# Fitting a minibinder to an Hpt domain

The surface this binder covers is mostly helical, with exposed hydrophobic side chains bordered by charged ones. It belongs to an Hpt domain-containing protein from Pseudomonas viridiflava.

Target sequence: MPVIHLDQSVLATLQEVMEDEYSTLLEVFLQDSEARIVRIRHLMAQLPVDLLEVSMTAHSFKGSCSNMGALRLVELCRELEDRTREQQVQDLAQLLTCV

Starting binder, an 89-residue minibinder: QEEEAEEDGDDDDVEEAIEEIEEALKLLRRQFSSIIRPARKAGPPGNPSAKQKAKNDALVQAIIDTLTGFARNNPSARRLVEKALKRLQ

The predicted pose of the binder on its target:
Amino acid sequence: MPVIHLDQSVLATLQEVMEDEYSTLLEVFLQDSEARIVRIRHLMAQLPVDLLEVSMTAHSFKGSCSNMGALRLVELCRELEDRTREQQVQDLAQLLTCV
Amino acid sequence: QEEEAEEDGDDDDVEEAIEEIEEALKLLRRQFSSIIRPARKAGPPGNPSAKQKAKNDALVQAIIDTLTGFARNNPSARRLVEKALKRLQ
């Protein structure tokens, strides 16, 4: 049951800069993140699955998480991006070996 | 090698990664109130070192880039983003 930890240096700076709007910024981040995972689920439900778009979405999501200091999410998004790219390469390799 | 013909779906690896992100977001949402507890006792800004100032400027730029993306992807968040960007001036 891991606790999601935000970088304390990032949090302190965000609180100083945003003041009363800090909670709103975090809410927007959470809403954006939740929308991205819903989009990824939608892409995964397509026939055929658009692995390129999943990978691109994970890449963008990773950047957002990095900027907000959500370090665990950065790691998880990197894993998703890597695994979708590996699947793409395997699919392409199979296509090229088919005669 | 050939006797154990099980379905080997690479989709399982991708699906697992998606599930981990979903769990992490649920945890983050659950912890939201403790994360956002404001530090009310912010005194006047100190005199930051040049190194600390450079880190703060880089963080501010990263936040601007992220907020710009939020507004592009979420029209309902645009007013909120604009308000936050005014803060960063």

Binder helix 1 runs past target I37, F61 and L80, while helices 2 and 3 cover the stretch around target L14 and L25. Every replacement is made in the binder, on the working design, meaning the best so far. All structures and binding effects here are computed predictions, not measurements.

## I18->M + N73->L

Is the I18->M + N73->L mutant predicted to enhance binding? No, binding is essentially unaltered, and the starting design stays. Methionine covers the same target patch as isoleucine, including I37, M44 and L80, which suggests either hydrophobic shape fits. In a binder loop, L73 turns a marginal contact into packing on target D32, a poor partner for a hydrocarbon.

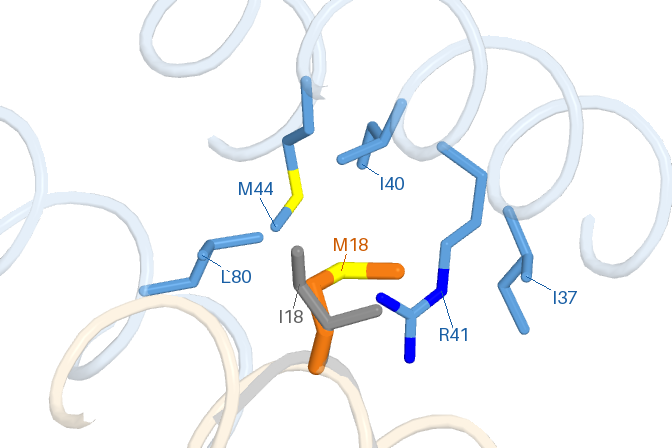
I18->M beside target I37, I40, R41, M44 and L80, with the old side chain gray, the new one orange and target residues blue. Here and below, any dashes link polar atoms that lie close in one sampled model; a bond that most other predictions lack is treated as absent in the text.

## N47->M

Does N47->M sacrifice predicted binding strength? No, strength is preserved, and the working design is unchanged. This loop position has no steady target contact before or after, so the added hydrophobic surface has no partner.

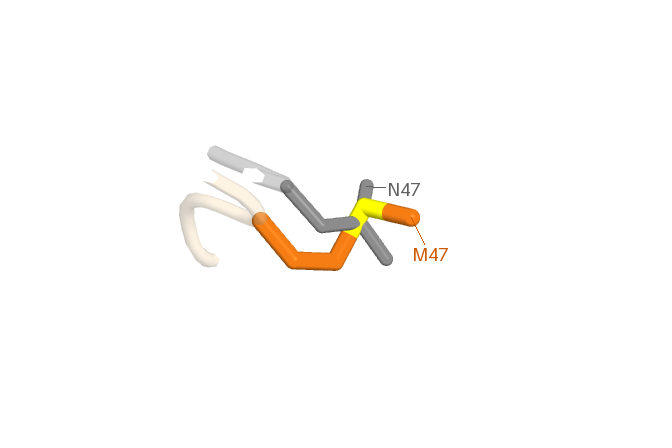
N47->M, with no target residue near enough to draw.

## E15->D + F32->R

If we make E15->D + F32->R, do we lose modelled affinity? No, it holds level, and neither replacement is kept. The shorter D15 retains the salt bridge to target R41. R32 gives up phenylalanine's packing on target L30 but still touches L26, pairs with E27 and hydrogen-bonds to the S23 backbone. Polar gains may offset the hydrophobic loss.

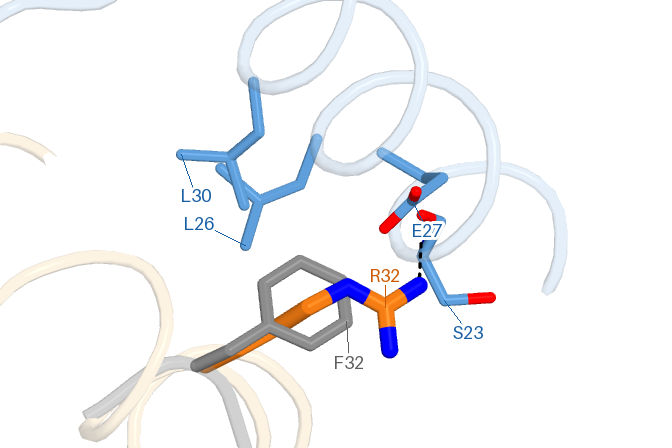
F32->R among target S23, L26, E27 and L30.

## L25->R + A62->I

Should L25->R + A62->I enhance binding? No, the prediction hardly moves, so the pair is set aside. Arginine leaves target F61 and L73 for a salt bridge with E34 and hydrogen bonds to S33 and the L30 backbone, apparently an even trade. Binder position 62 makes no steady contact either way.

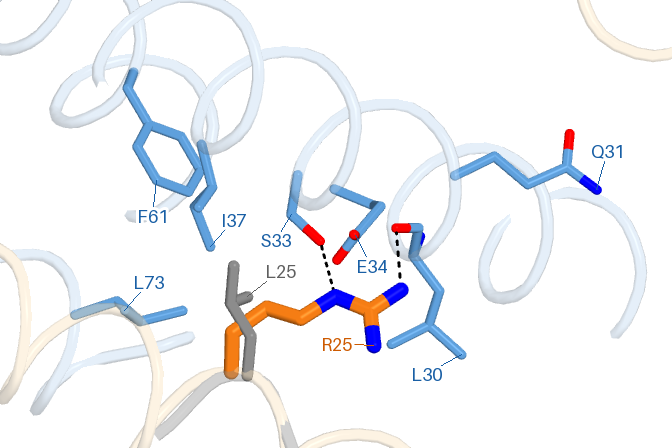
L25->R near target L30, S33, E34, I37, F61 and L73.

## I35->L

Does I35->L cost computed strength? No, strength is preserved, without a gain to carry forward. Isoleucine only grazes target residues such as L11 and L26. Leucine's backbone hydrogen-bonds to target Y22, but its side chain finds no firm packing.

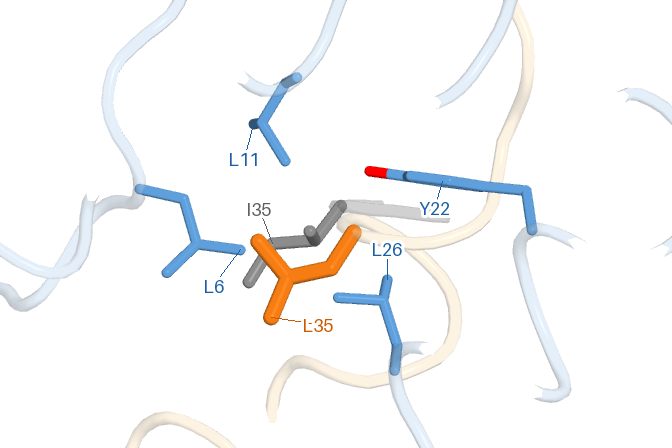
I35->L beside target L6, L11, Y22 and L26.

## V14->L + R37->K

With V14->L + R37->K, do we expect to lose affinity? No, affinity is kept, and so is the starting design. Leucine rests on target M44, R83 and T84 just as valine does. Binder position 37 remains a positive loop residue without a steady partner.

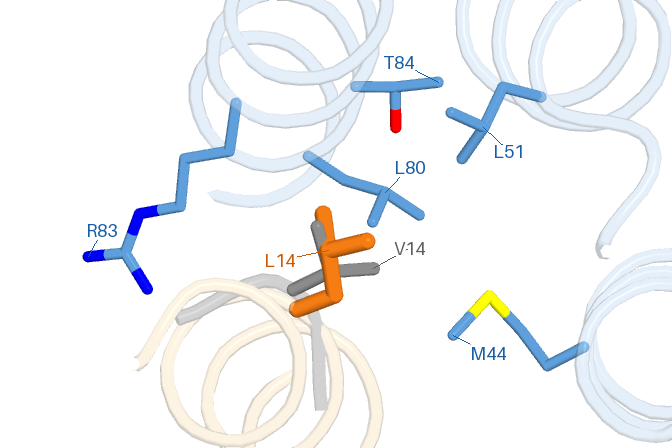
V14->L against target M44, R83 and T84.

## I36->M + A62->E

Does I36->M + A62->E enhance modelled binding? No, binding is about the same, and the pair is dropped. M36 loses isoleucine's packing on target S23 and L26, while E62 merely brushes target V10. The lost packing seems dispensable here.

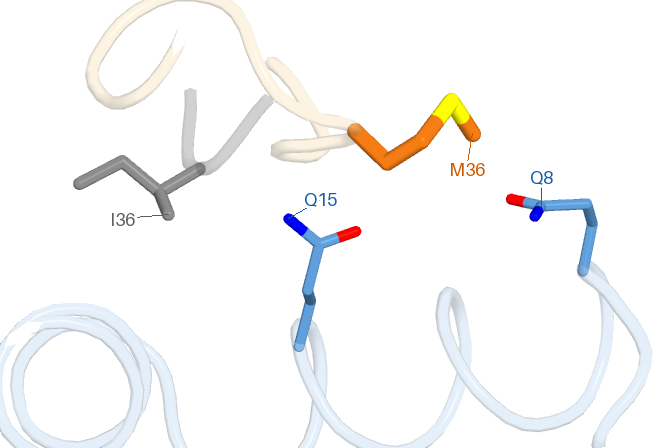
I36->M near target Q8 and Q15, with the old binder laid onto the new pose.

## S76->K

Does S76->K sacrifice predicted strength? No, strength improves, and this mutant becomes the working design. Serine on helix 3 has no steady contact, and lysine only skims target V28. Elsewhere, binder L59 gains target L14 and binder V60 gains V17, while binder A84 and L88 lose packing. The benefit may come from helices 2 and 3 settling differently, since lysine's own contact explains little.

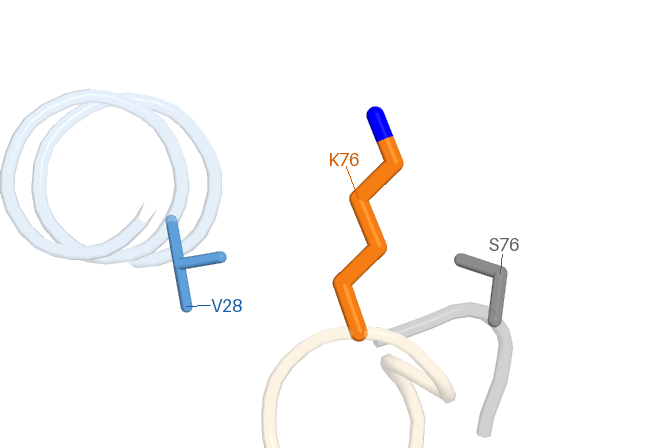
S76->K beside target V28, with the old binder laid onto the new pose.

## L59->V + R87->Q

If we make L59->V + R87->Q, does computed affinity fall? No, it rises, and both replacements join the working design. Valine keeps target T13 and L14 but lets go of V10. Glutamine still lies on target V17, without arginine's hydrogen bond to that backbone or its salt bridge to E19. These losses do not explain the gain, and neither replacement can be credited alone.

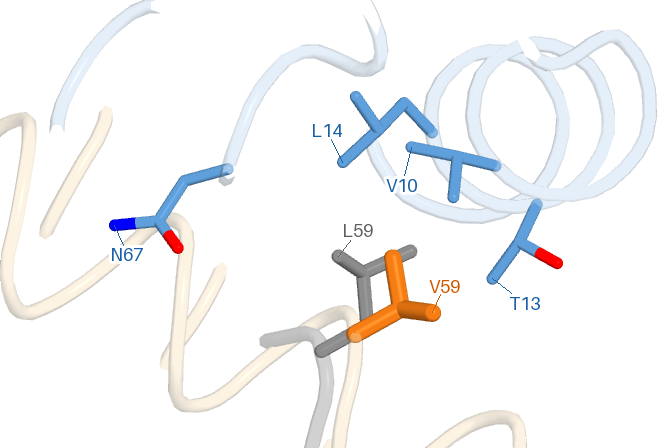
L59->V near target V10, T13, L14 and N67.

## R29->Y + N56->L

Is R29->Y + N56->L expected to enhance binding? No, it reduces binding and is discarded. Tyrosine keeps the contact with target L30 but cannot replace arginine's salt bridges to E27 and E34. L56 touches target T13, as asparagine does. The missing charge is the likelier cause, though it is not tested separately.

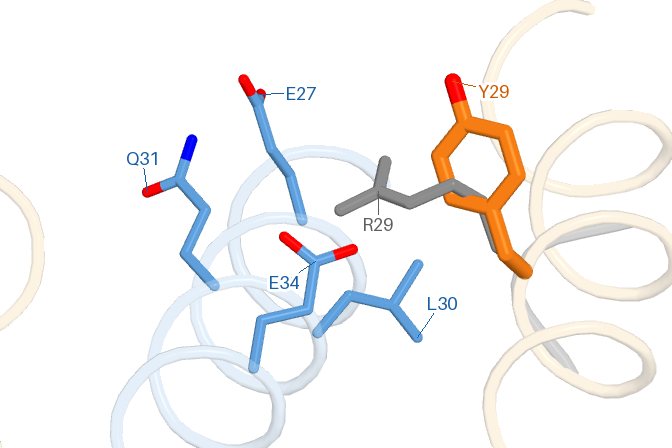
R29->Y among target E27, L30, Q31 and E34.

## A24->T

Does A24->T sacrifice modelled strength? Yes, strength drops, so alanine stays. Alanine lightly touches target I4, L73 and L76, whereas threonine presses on R72, L73 and L76. Meanwhile binder Q31 loses target V3 and binder F32 loses F29. Threonine branches next to the backbone and suits helices less well, which may outweigh its closer packing.

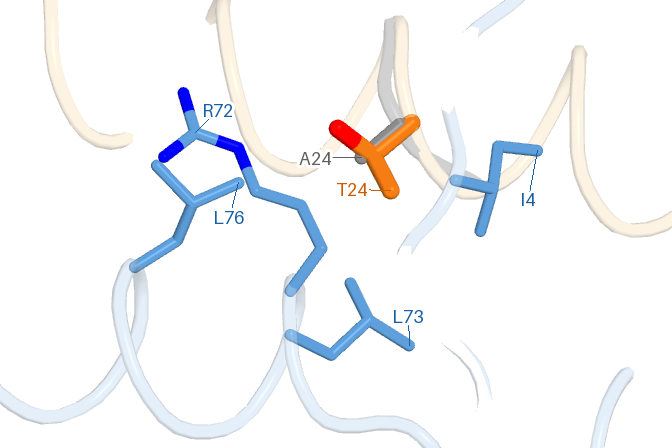
A24->T beside target I4, R72, L73 and L76.

## I36->Y

If we make I36->Y, do we lose predicted affinity? Yes, affinity falls, and isoleucine is retained. Tyrosine leaves target S23 and L26 and just reaches Y22, while binder Q31 loses target V3 and I4. The methionine mutant also gives up the S23 and L26 packing, without penalty, so the rigid ring may be the trouble.

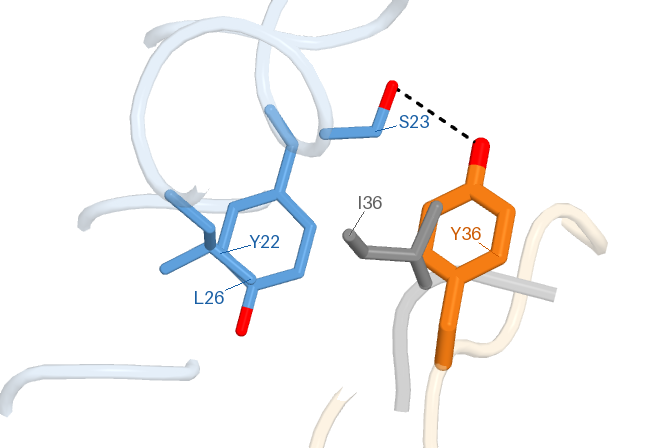
I36->Y near target Y22, S23 and L26.

## A24->E + L27->F

Does A24->E + L27->F enhance computed binding? No, binding is little changed, and the working design stands. Glutamate hydrogen-bonds to target H5 and lies along R72, L73 and L76. F27 trades target P2 and I4 for H5. Unless F27 is compensating, size alone does not account for threonine's result at position 24.

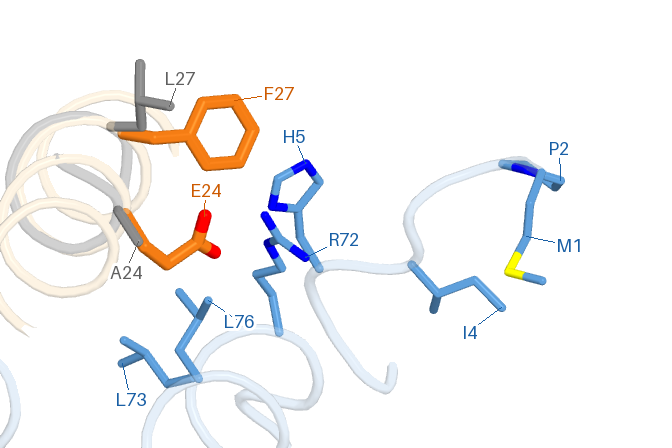
A24->E + L27->F with target P2, I4, H5, R72, L73 and L76.

## F70->L + A84->D

Is F70->L + A84->D predicted to sacrifice strength? Yes, it weakens binding and is not kept. Leucine retains target V28, F29 and D32, losing only S64. Where alanine grazes target M18, aspartate presses on it and puts a negative charge beside target E21. Repulsion is a plausible cause, though leucine may contribute.

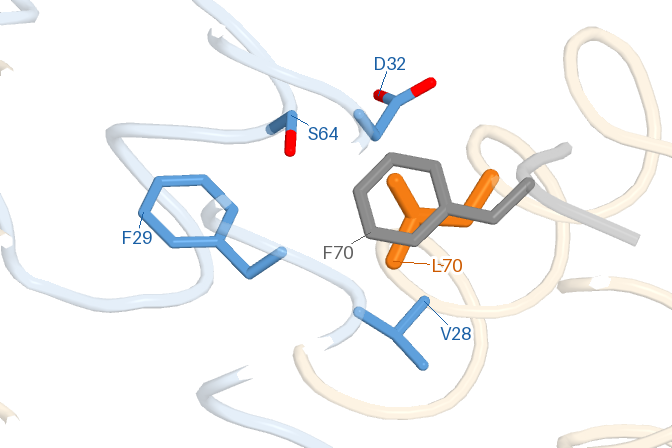
F70->L beside target V28, F29, D32 and S64.

## V60->P + A77->T

With V60->P + A77->T, do we lose modelled affinity? Yes, it falls sharply, and both are rejected. P60 loses valine's packing on target V17, and T77 presses into target L25 and V28, where alanine only brushes V28. The pose shifts, taking binder V59 off target T13 and L14. Proline lacks the backbone hydrogen a helix needs and may distort helix 2, though crowding by T77 is also possible.

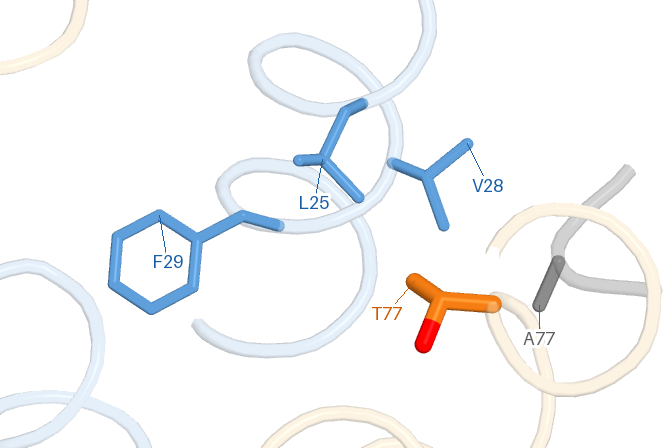
A77->T against target L25, V28 and F29.

## L27->R + K83->M

Should L27->R + K83->M enhance binding? No, predicted binding is reduced, so the working design stays. R27 keeps target I4 but loses P2. M83 still touches target E21 but gives up lysine's packing on M18 and salt bridge to E19. Removing a positive charge from this acidic loop probably hurts, though either replacement could be responsible.

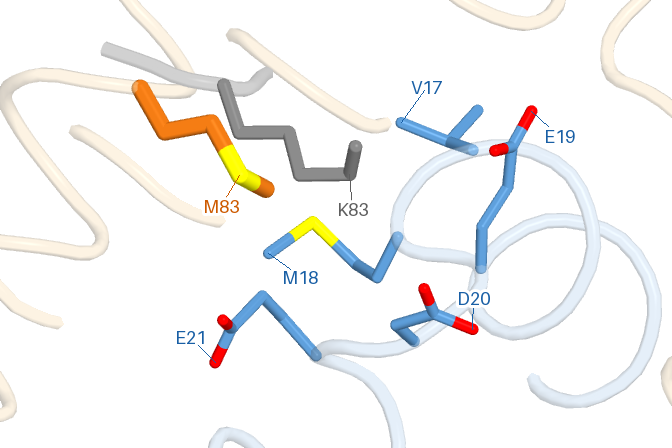
K83->M near target M18, E19, D20 and E21.

## L28->I + V60->T

Does L28->I + V60->T sacrifice computed strength? Yes, a great deal, and neither is carried forward. I28 keeps target I4 and L6 but swaps L30 for L73, and binder I18 and L25 come off target I37. The more polar T60 loses target V17. Both mutants that remove V60 lose this contact and fare far worse, suggesting it matters, although each carries another replacement.

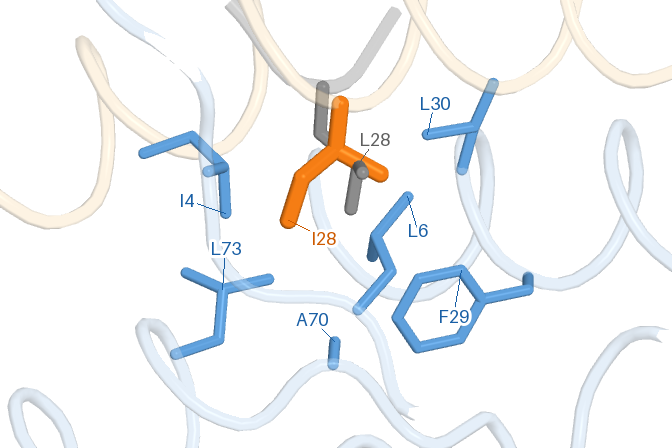
L28->I among target I4, L6, L30 and L73.

## E16->S + F70->M

If we make E16->S + F70->M, do we expect to lose affinity? No, we gain it, and both enter the working design. Serine gives up the salt bridge to target R83. Methionine keeps target D32 but releases V28, F29 and S64. A flexible chain might let helix 2 seat more easily, but the contacts do not explain the gain or show which replacement supplies it.

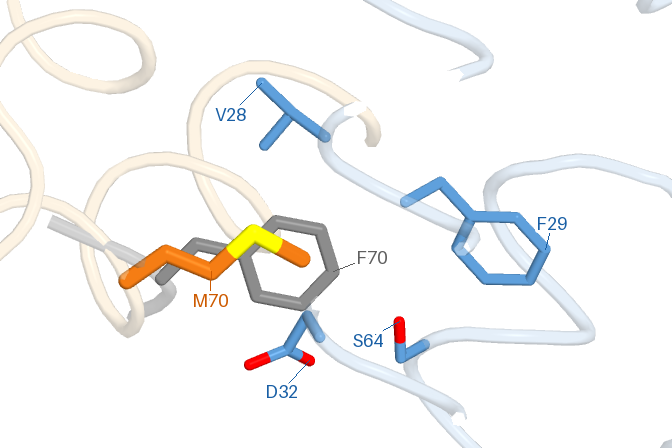
F70->M near target V28, F29, D32 and S64.

## What this target wants from a binder

The best design carries E16->S + L59->V + F70->M + S76->K + R87->Q. It is predicted to bind far better than the starting design, with a confidently modelled interface.

Final binder: QEEEAEEDGDDDDVESAIEEIEEALKLLRRQFSSIIRPARKAGPPGNPSAKQKAKNDAVVQAIIDTLTGMARNNPKARRLVEKALKQLQ

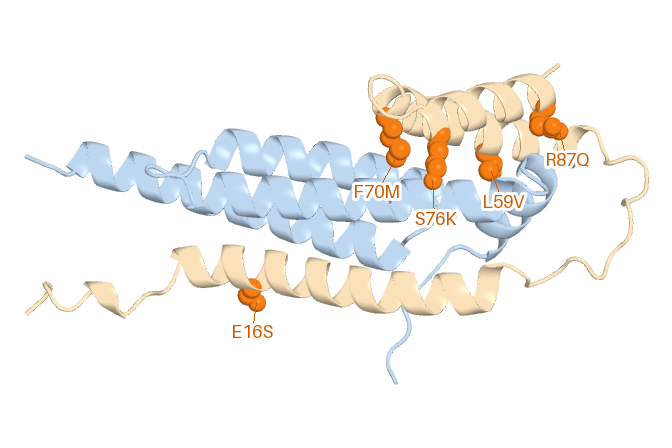
The final complex, with the target pale blue, the binder pale orange and side chains that differ from the start as orange spheres.

The predictions favor a hydrophobic face on helix 1. Binder V14, I18 and the unvaried I21 cover the patch around target M44, F61 and L80, while binder L28 and F32 meet target L6 and L30. Similar hydrophobic residues appear acceptable at binder positions 14 and 18, and arginine at 25 or 32, where it reaches a target glutamate.

Across helices 2 and 3, they favor binder V59 and V60 against target L14 and V17, with binder I63 and L80 extending the packing. K76 is the only improvement isolated by a single replacement; V59 with Q87, and S16 with M70, are supported only as pairs. Charges should complement the target: binder E15 and E22 face target R41, binder R29 faces target E27 and E34, and binder K83 faces target E19 and D20.

The predictions disfavor threonine at binder position 24 and tyrosine at 36. On evidence from paired replacements, they also argue against proline or threonine at 60, an acid at 84, and removing the positive charge at 29 or 83. Extra contacts alone are an unreliable guide to predicted binding on this surface.